# Designing a minibinder against a phage tail assembly protein

The target is a phage tail assembly protein, or possibly one domain of it: MTTNTEKKIPTWLTLTDEGVTITLRYPTELNHVKTDKVVMRAPTVRDVRAAGAVSGGDAEKRELQLFSSLTEIPPGDLEGLKVVDYSRVQDGYFRMVEESEL

The starting design is a helical minibinder of 75 residues: SREMKALVKMMRKALDPLIAGNEADLSTMTRDEISDFVFYAYLKLNYLARQNGGLSERERKAKEAVEEIYKKHLQ

Predicted complex (target, then binder):
């Protein structure tokens, strides 16, 4: 029996009309508030291009700038997330921009 | 955002061959689209590296190819 082992959307991710909400495994102080959920708005082409317009030496800094813009969380706070939670933020971004119509 | 989905579809069409060990076809892309592609490719490869604890050999070679595309078209 191999049916229904498939969860296409993780329990920590909620899709909304305007973006995604990401539940953190480790509640963290973001914007001086202990936070267990991060809201990331859907990027526009302008958002992506603004981050990509920086001179191209440091892709990690450009990624942090993009995510900071979409979440309204300072880049330094995003750097302070546990690895698993930062990975959830990344996953939320890519699920939002690469979502299949399956 | 249909514009964003169309852009991502174009960028995936260029990145997927690189990860598979083939060459990307950039011939239909403007300089701005190549810039969008390079940034998208870095984001995606960063994501894969964090998710998997590093890049596979093919993904590492794809990253090198993206760096060459950046140097050739955008510097």
């Amino acid at each position: 029996m191999t049916t229904n082992t498939e969860k296409k959307i993780p329990t920590w991710l909620t899709l909304t009309d305007e973006g995604v909400t990401i539940t953190l495994r480790y509640p963290t102080e973001l914007n001086h508030v202990k936070t267990d959920k991060v809201v990331m708005r859907a990027p526009t082409v302008r958002d992506v291009r603004a981050a990509g317009a920086v001179s191209g030496g440091d892709a990690e800094k450009r990624e942090l700038q993009l995510f900071s813009s979409l979440t309204e969380i300072p880049p330094g706070d995003l750097e302070g997330l546990k690895v698993v939670d930062y990975s959830r933020v990344q996953d939320g971004y890519f699920r939002m921009v690469e979502e299949s119509e399956l | 955002s249909r514009e964003m989905k169309a852009l991502v579809k174009m960028m995936r069409k260029a990145l997927d061959p690189l990860i598979a060990g083939n060459e990307a076809d950039l011939s239909t892309m403007t300089r701005d689209e190549i810039s969008d592609f390079v940034f998208y490719a870095y984001l995606k490869l960063n994501y894969l590296a964090r998710q998997n604890g590093g890049l596979s050999e093919r993904e590492r070679k794809a990253k090198e190819a993206v760096e060459e595309i950046y140097k050739k078209h955008l510097q």

The site is mostly helical. It offers nonpolar surface at the target's Val45, Val48, Leu66, Phe94 and Val97, positive charge at Arg49 and Arg62, and negative charge at Glu63, Asp91 and Glu98. The binder starts with helix 1 against the valines and helix 2 across the rest of the site.

All structures and binding outcomes here are computer predictions, not measurements. Each candidate is made from the current lead, the best design so far, and compared with it.

## The binder's first two helices

The first candidate has lysine in place of Met10 and glycine in place of Ala41, neither of which steadily touches the target. Carrying both, the binder is probably stronger than the starting design, and it becomes the current lead. The new residues make no steady contact either, so the interface does not explain the gain.

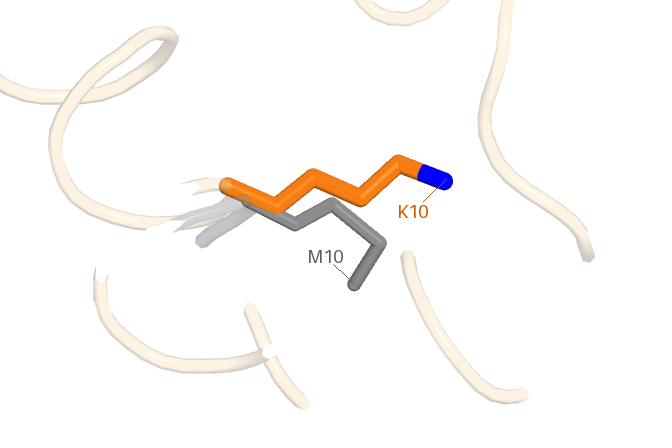
Lysine in place of Met10, with no target residue near enough to draw; close-ups show old side chains in gray, new ones in orange and target residues in blue. These views use one predicted model apiece and draw its polar contacts as dashes; the text counts only contacts that most of the models share.

Next come phenylalanine in place of Met4, which rests on the target's Pro43, Thr44, Val45 and Val48, and glutamate in place of Asp32, which grazes the target's Arg49. The model suggests that the pair enhances recognition, and both are carried forward. The ring also reaches the target's Val97, while the longer acid forms a salt bridge with Arg49. Either could contribute.

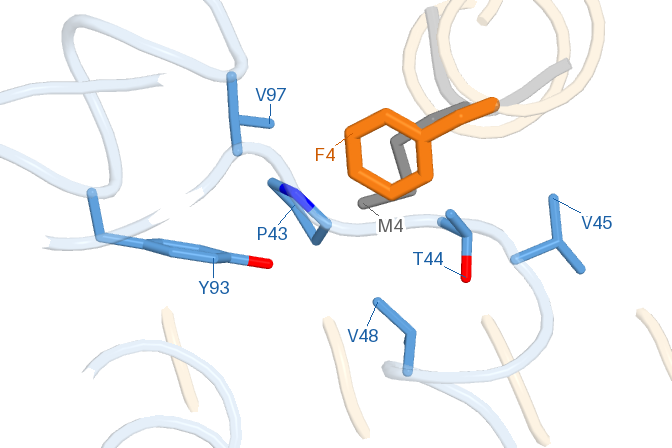
Phenylalanine in place of Met4, beside the target's Pro43, Thr44, Val45, Val48 and Val97.

Glu32 and Asp36 now both pair with the target's Arg49. With methionine in place of Glu32 and asparagine in place of Asp36, predicted recognition is far poorer, and the current lead stays. Met32 still leans on Arg49 and Asn36 hydrogen-bonds to the target's Arg62, but the salt bridges are gone. This basic patch probably needs some negative charge opposite it.

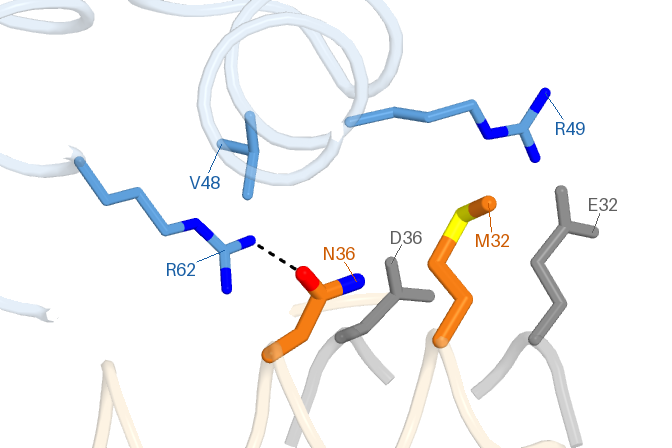
Asparagine in place of Asp36 and methionine in place of Glu32, near the target's Arg49 and Arg62.

Another candidate puts isoleucine in place of Phe4, on the valine patch, and isoleucine in place of Lys44, which lies on the target's Phe94 and pairs with Glu98. Predicted binding is about equal to that of the current lead, which is kept. Ile4 still covers the target's Pro43, Val45 and Val48, and Ile44 keeps Phe94. The lost salt bridge may be dispensable, or offset by new bonds from the binder's Ser35 and Asp36 to the target's Arg62.

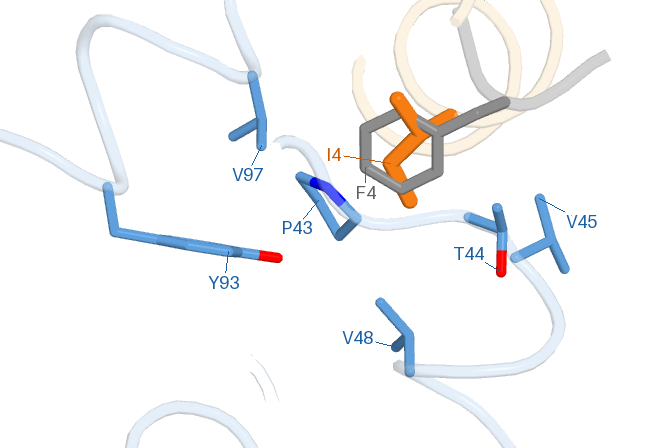
Isoleucine in place of Phe4, with the target's Pro43, Val45, Val48 and Val97.

## Around the target's Phe94 and Glu98

Tyr40 sits against the target's Phe94 and hydrogen-bonds to Glu98. Carrying phenylalanine in place of Tyr40, the binder is probably stronger, and this becomes the current lead. Phe40 has no steady target contact, though the binder's Tyr70 now meets the target's Gly57. A hydrogen bond must repay the cost of stripping water from both partners, and perhaps this one does not.

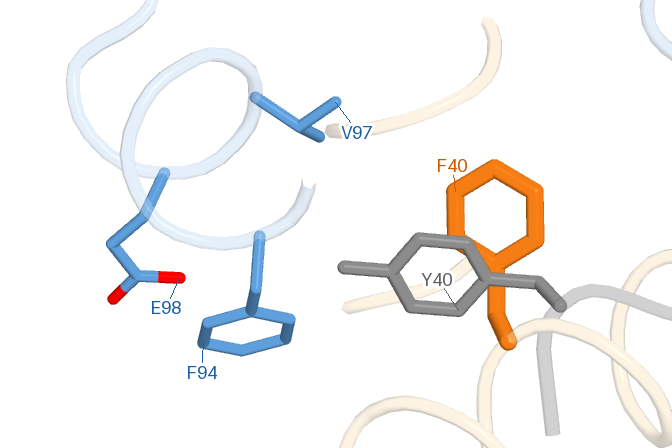
Phenylalanine in place of Tyr40, near the target's Phe94, Val97 and Glu98.

The next substitutions are isoleucine in place of Arg12, which pairs with the target's Glu98, and arginine in place of Tyr47, which lies over the target's Asp91 and Phe94. The model suggests that they greatly hinder recognition, so neither is kept. Arg47 gains a salt bridge to Asp91, while Ile12 hardly reaches Glu98. Losing the aromatic ring, the original charge pair or both may outweigh the new bridge.

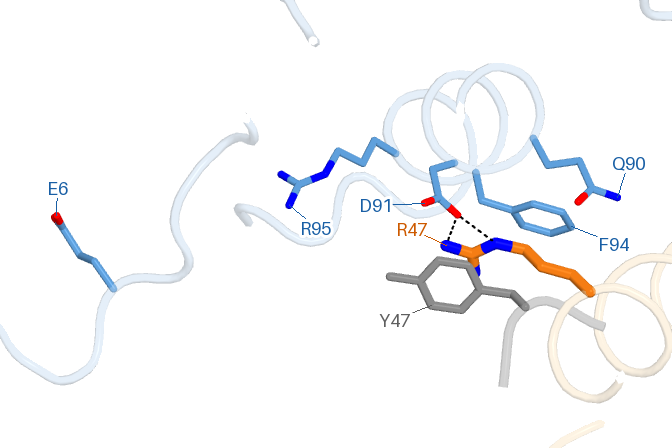
Arginine in place of Tyr47, beside the target's Asp91 and Phe94.

## The central pocket and its flanks

Phe39 nestles among the target's Val48, Ala59, Arg62, Glu63 and Leu66, while Lys5 only brushes the target's Ser100. With glutamate in place of Phe39 and glutamine in place of Lys5, predicted recognition is far poorer, and both are dropped. Gln5 hydrogen-bonds to Ser100 and Glu39 pairs with Arg62, but the other pocket contacts vanish. A charge seems a poor exchange for that nonpolar packing.

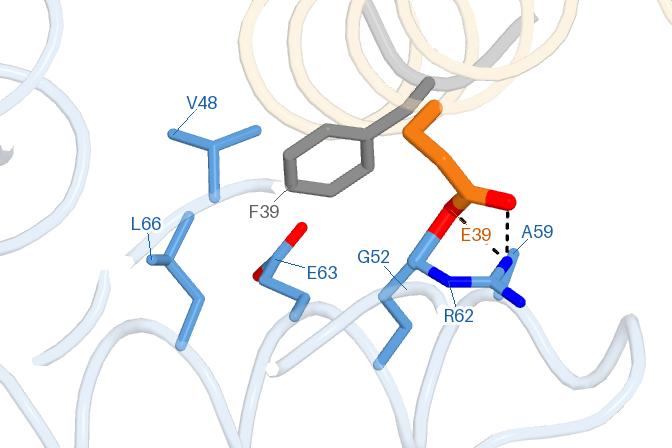
Glutamate in place of Phe39, among the target's Val48, Ala59, Arg62, Glu63 and Leu66.

The following candidate restores methionine in place of Phe4, on the valine patch, and puts lysine in place of Arg58, which has no steady target contact. Binding is predicted to improve, making this the current lead. Met4 touches only the target's Val45 and Val48, and Lys58 makes no steady contact. The contacts do not explain the gain, but position 4 apparently needs no ring.

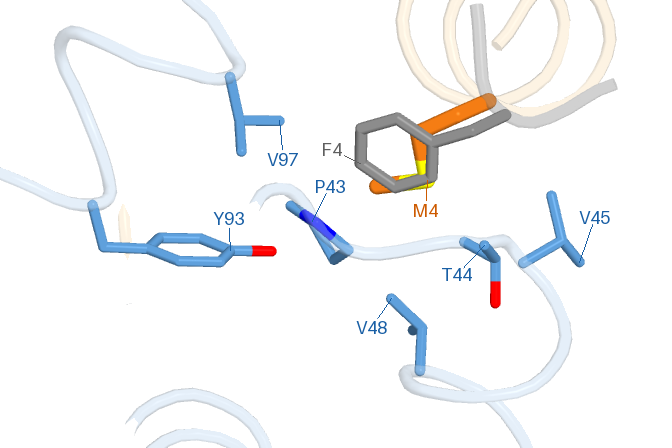
Methionine in place of Phe4, with the target's Pro43, Thr44, Val45, Val48 and Val97.

Beside the pocket, Tyr42 covers the target's Ala59, Glu60 and Glu63. Carrying asparagine in place of Tyr42 and histidine in place of Phe39, the binder is probably weaker, so the current lead stands. His39 keeps the target's Val48 and hydrogen-bonds to Arg62, Asn42 retains only Ala59, and the binder shifts. The smaller, more polar pair likely fills this surface less well.

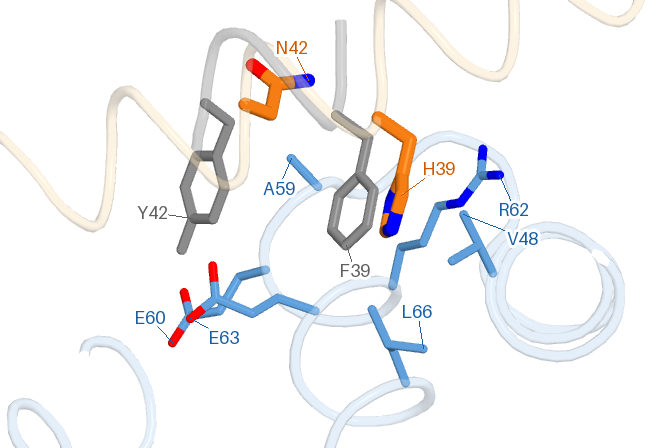
Histidine in place of Phe39 and asparagine in place of Tyr42, near the target's Val48, Ala59, Arg62 and Glu63.

Asp36 now bridges the target's Arg49 and Arg62. The model suggests that phenylalanine in place of Asp36, together with phenylalanine in place of Tyr42 beside the pocket, severely hinders recognition, and neither is kept. The binder shifts, with Phe36 against the target's Val45, Val48 and Arg49, and Phe42 against Ala59 alone. Losing the salt bridges is a plausible cause, though the missing hydroxyl may also matter.

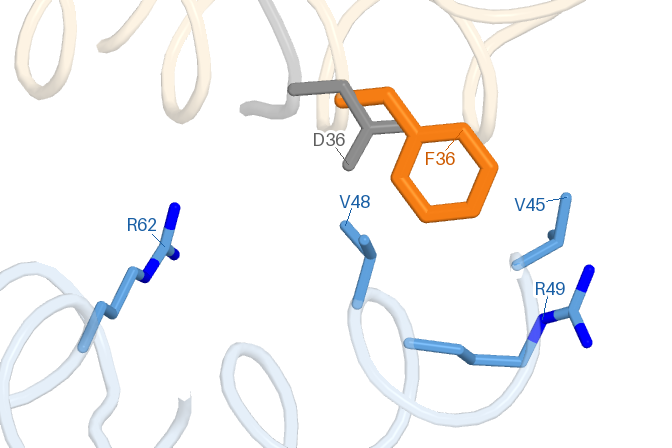
Phenylalanine in place of Asp36, beside the target's Val45, Val48, Arg49 and Arg62.

Next are tryptophan in place of Arg12, which hydrogen-bonds to the backbone of the target's Glu98, and arginine in place of Glu32, a partner of the target's Arg49. Predicted recognition is poorer, and the current lead is unchanged. Trp12 spreads over the target's Phe94, Val97 and Glu98, but Arg32 brings positive charge close to Arg49. Repulsion may outweigh the added packing.

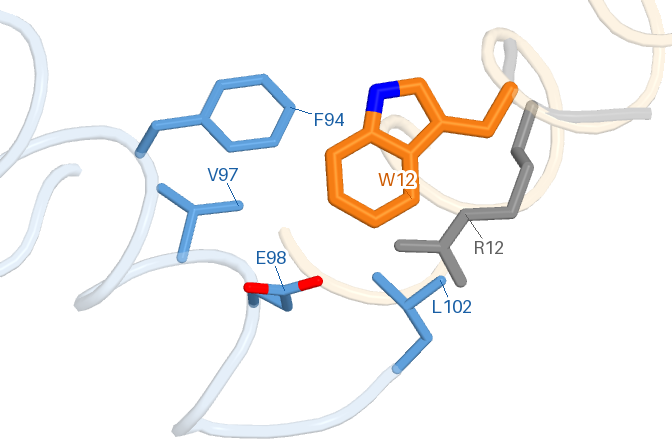
Tryptophan in place of Arg12, near the target's Phe94, Val97 and Glu98.

Leu7 touches the target's Val45, and Leu43 the target's Glu63. With arginine in place of Leu7 and histidine in place of Leu43, predicted binding falls far below that of the current lead, and both are discarded. The model cannot place this binder reliably, so no new contacts can be read. Polar groups may be hard to bury at these positions.

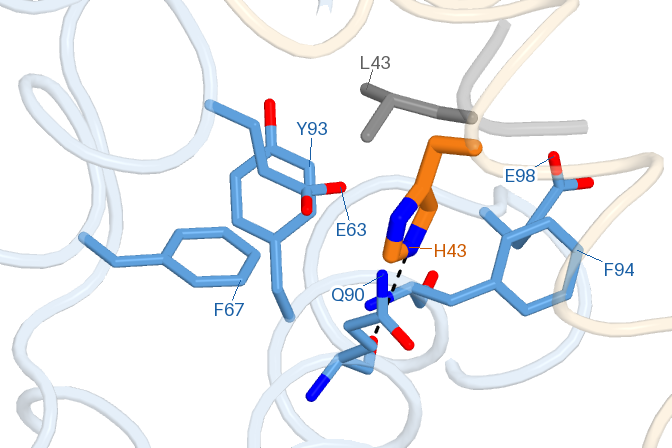
Histidine in place of Leu43, with the target's Glu63, Phe67, Tyr93 and Phe94.

## Along helix 2 and its neighbors

Arg50 lies against the target's Ser87, hydrogen-bonds to Gln90 and pairs with Asp91, whereas Phe40 scarcely meets the target's Glu98. Carrying leucine in place of Arg50 and histidine in place of Phe40, the binder is probably weaker, so neither goes forward. His40 touches the target's Phe94 and hydrogen-bonds to Glu98, while Leu50 reaches only the target's Tyr86. Losing the arginine's polar network could be costly, as could a polar group at position 40.

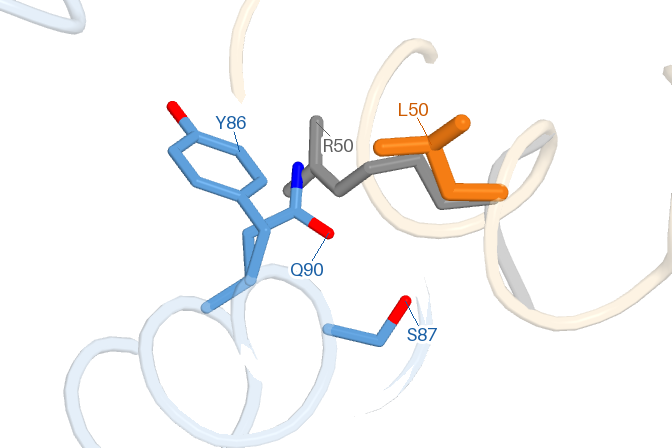
Leucine in place of Arg50, with the old binder laid onto the new pose, near the target's Tyr86, Ser87 and Gln90.

A single substitution then returns tyrosine in place of Phe40, at the edge of the target's Glu98. The model suggests that it hinders recognition, so phenylalanine stays. Tyr40 regains the target's Phe94 and its hydrogen bond to Glu98, but the binder shifts, and its Ser35 and Asp36 lose their bonds to the target's Arg62. The hydroxyl may favor a less productive placement.

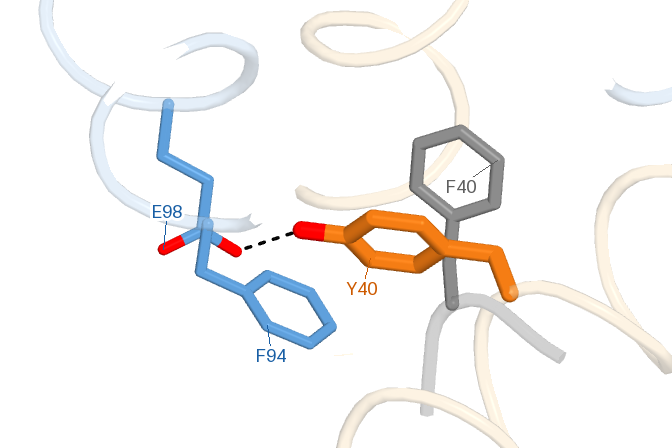
Tyrosine in place of Phe40, beside the target's Phe94 and Glu98.

Ser35 hydrogen-bonds to the target's Arg62, next to the pocket holding Phe39. With asparagine in place of Ser35 and tyrosine in place of Phe39, predicted recognition is far poorer, and both are dropped. Tyr39 keeps most pocket contacts and bonds to the backbone of Arg62, but Asn35 only skims that arginine and the binder's Asp36 loses its bridge to it. Both larger side chains could be disturbing a close fit.

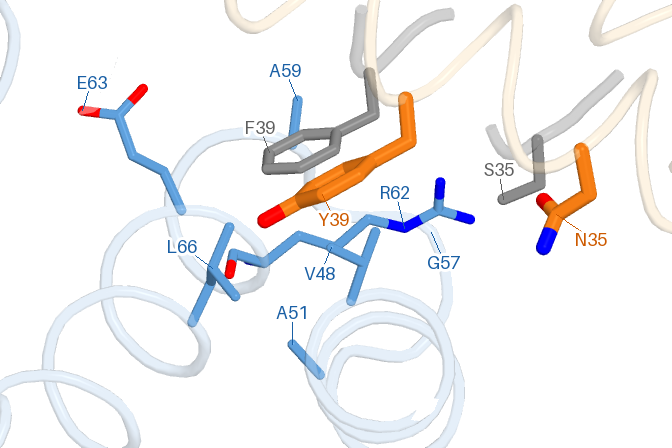
Tyrosine in place of Phe39 and asparagine in place of Ser35, near the target's Val48, Arg62, Glu63 and Leu66.

Another candidate has phenylalanine in place of Lys5, which grazes the target's Leu102, and phenylalanine in place of Leu43, which rests on the target's Glu63. Predicted binding is much worse than for the current lead, which remains. Phe5 makes only glancing contacts, while Phe43 adds the target's Phe67, Tyr93 and Phe94. The binder shifts and loses bonds to the target's Arg62, perhaps because the ring at 43 is too bulky.

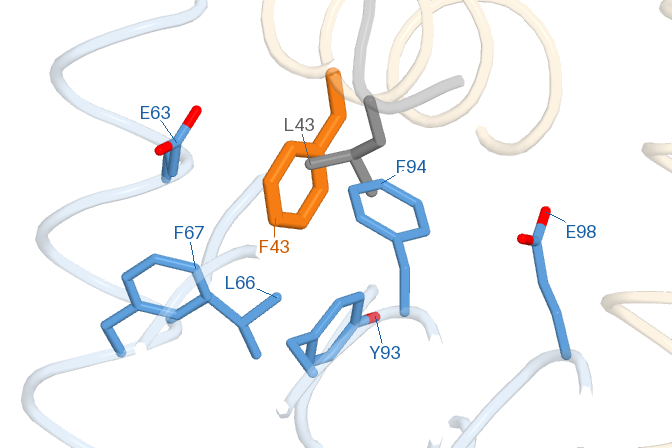
Phenylalanine in place of Leu43, among the target's Glu63, Phe67, Tyr93 and Phe94.

Neither Asn52 nor the binder's Glu59 steadily touches the target. Carrying aspartate in place of Asn52 and histidine in place of Glu59, the binder is probably far weaker, and neither is kept. The new residues also lack steady contacts, yet the binder shifts and loses bonds to the target's Arg62. The local contacts offer no explanation.

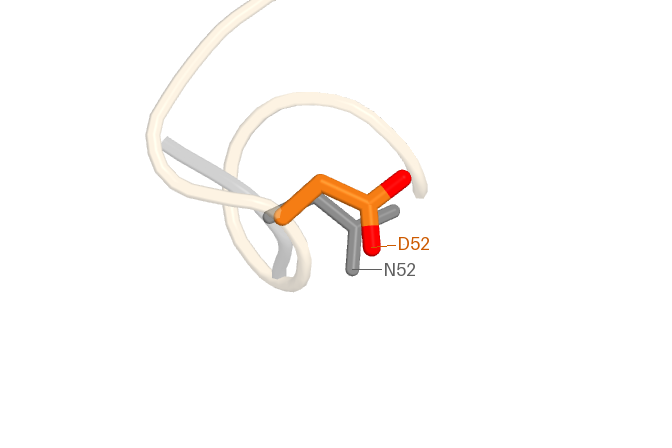
Aspartate in place of Asn52, with the old binder laid onto the new pose and no target residue near enough to draw.

Next come tyrosine in place of Arg12, bonded to the backbone of the target's Glu98, and tyrosine in place of Leu43, against the target's Glu63. The model suggests that they greatly hinder recognition, leaving the current lead unchanged. Tyr12 hydrogen-bonds to Glu98, and Tyr43 adds the target's Phe67, Gln90, Tyr93 and Phe94. However, the binder's Phe39 loses the target's Val48, again suggesting that a ring at 43 displaces its neighbors.

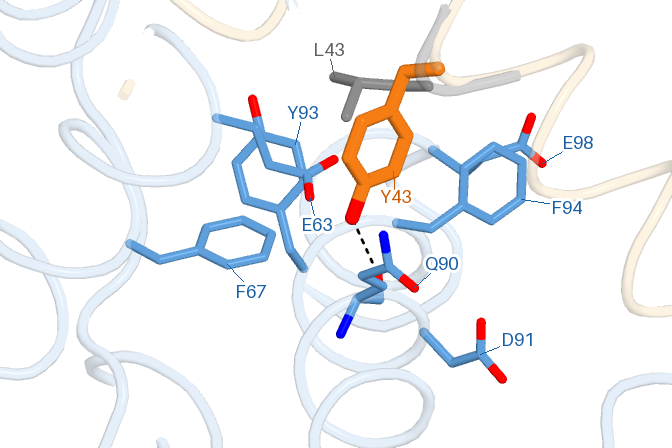
Tyrosine in place of Leu43, with the target's Glu63, Phe67, Gln90, Tyr93 and Phe94.

Glu32 forms a salt bridge with the target's Arg49. With aspartate in place of Glu32, predicted recognition is essentially intact, and the current lead is retained. The shorter acid hardly reaches Arg49, so nearby negative charge may matter more than this particular bridge.

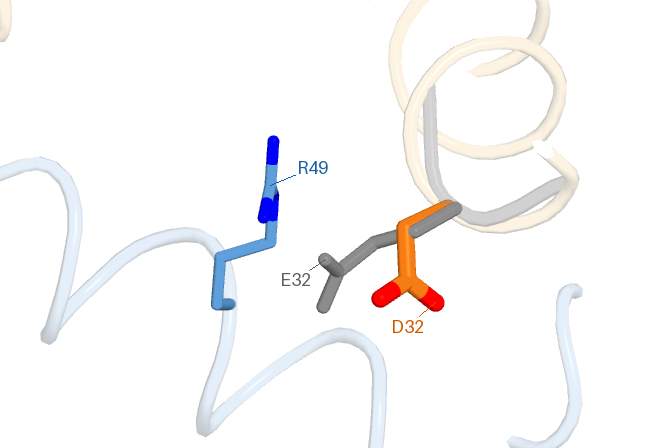
Aspartate in place of Glu32, beside the target's Arg49.

## What this target wants from a binder

The best design is the candidate that restores Met4 and introduces Lys58: SREMKALVKKMRKALDPLIAGNEADLSTMTREEISDFVFFGYLKLNYLARQNGGLSEKERKAKEAVEEIYKKHLQ

It differs from the start at Lys10, Glu32, Phe40, Gly41 and Lys58. It is predicted to bind far better, with a confidently modelled interface.

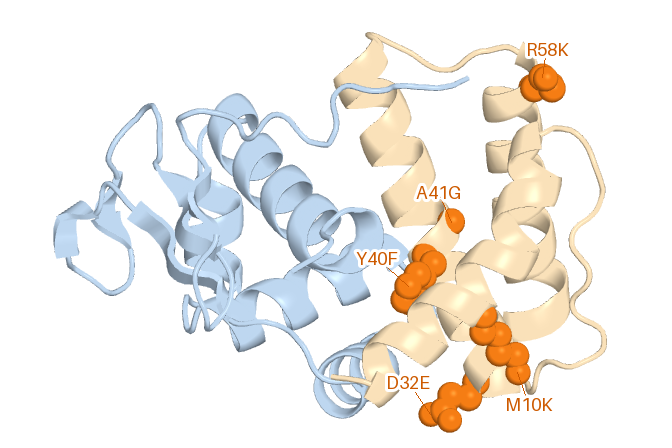
The final complex, with the target in pale blue, the binder in pale orange and side chains that differ from the start as orange spheres.

The predictions favor an interface carried mainly by helix 2. Phe39 fills the pocket by the target's Val48 and Leu66, with Tyr42 and a compact Leu43 alongside. Acids at binder positions 32 and 36, together with a small Ser35, complement the target's Arg49 and Arg62. Further along, Tyr47 covers the target's Phe94, and Arg50 engages the target's Gln90 and Asp91. On helix 1, nonpolar side chains at 4 and 7 suit the target's valines, and Arg12 reaches the target's Glu98.

The predictions argue against polar groups at binder position 39, rings at 43, removing or reversing the acidic charges at 32 and 36, and a hydroxyl on the ring at 40. Only the last is shown by substitutions made alone, so the others remain inferences from pairs. Added contacts are not enough by themselves: candidates that gain some while loosening the hold on the target's Arg62 repeatedly fare worse in the model.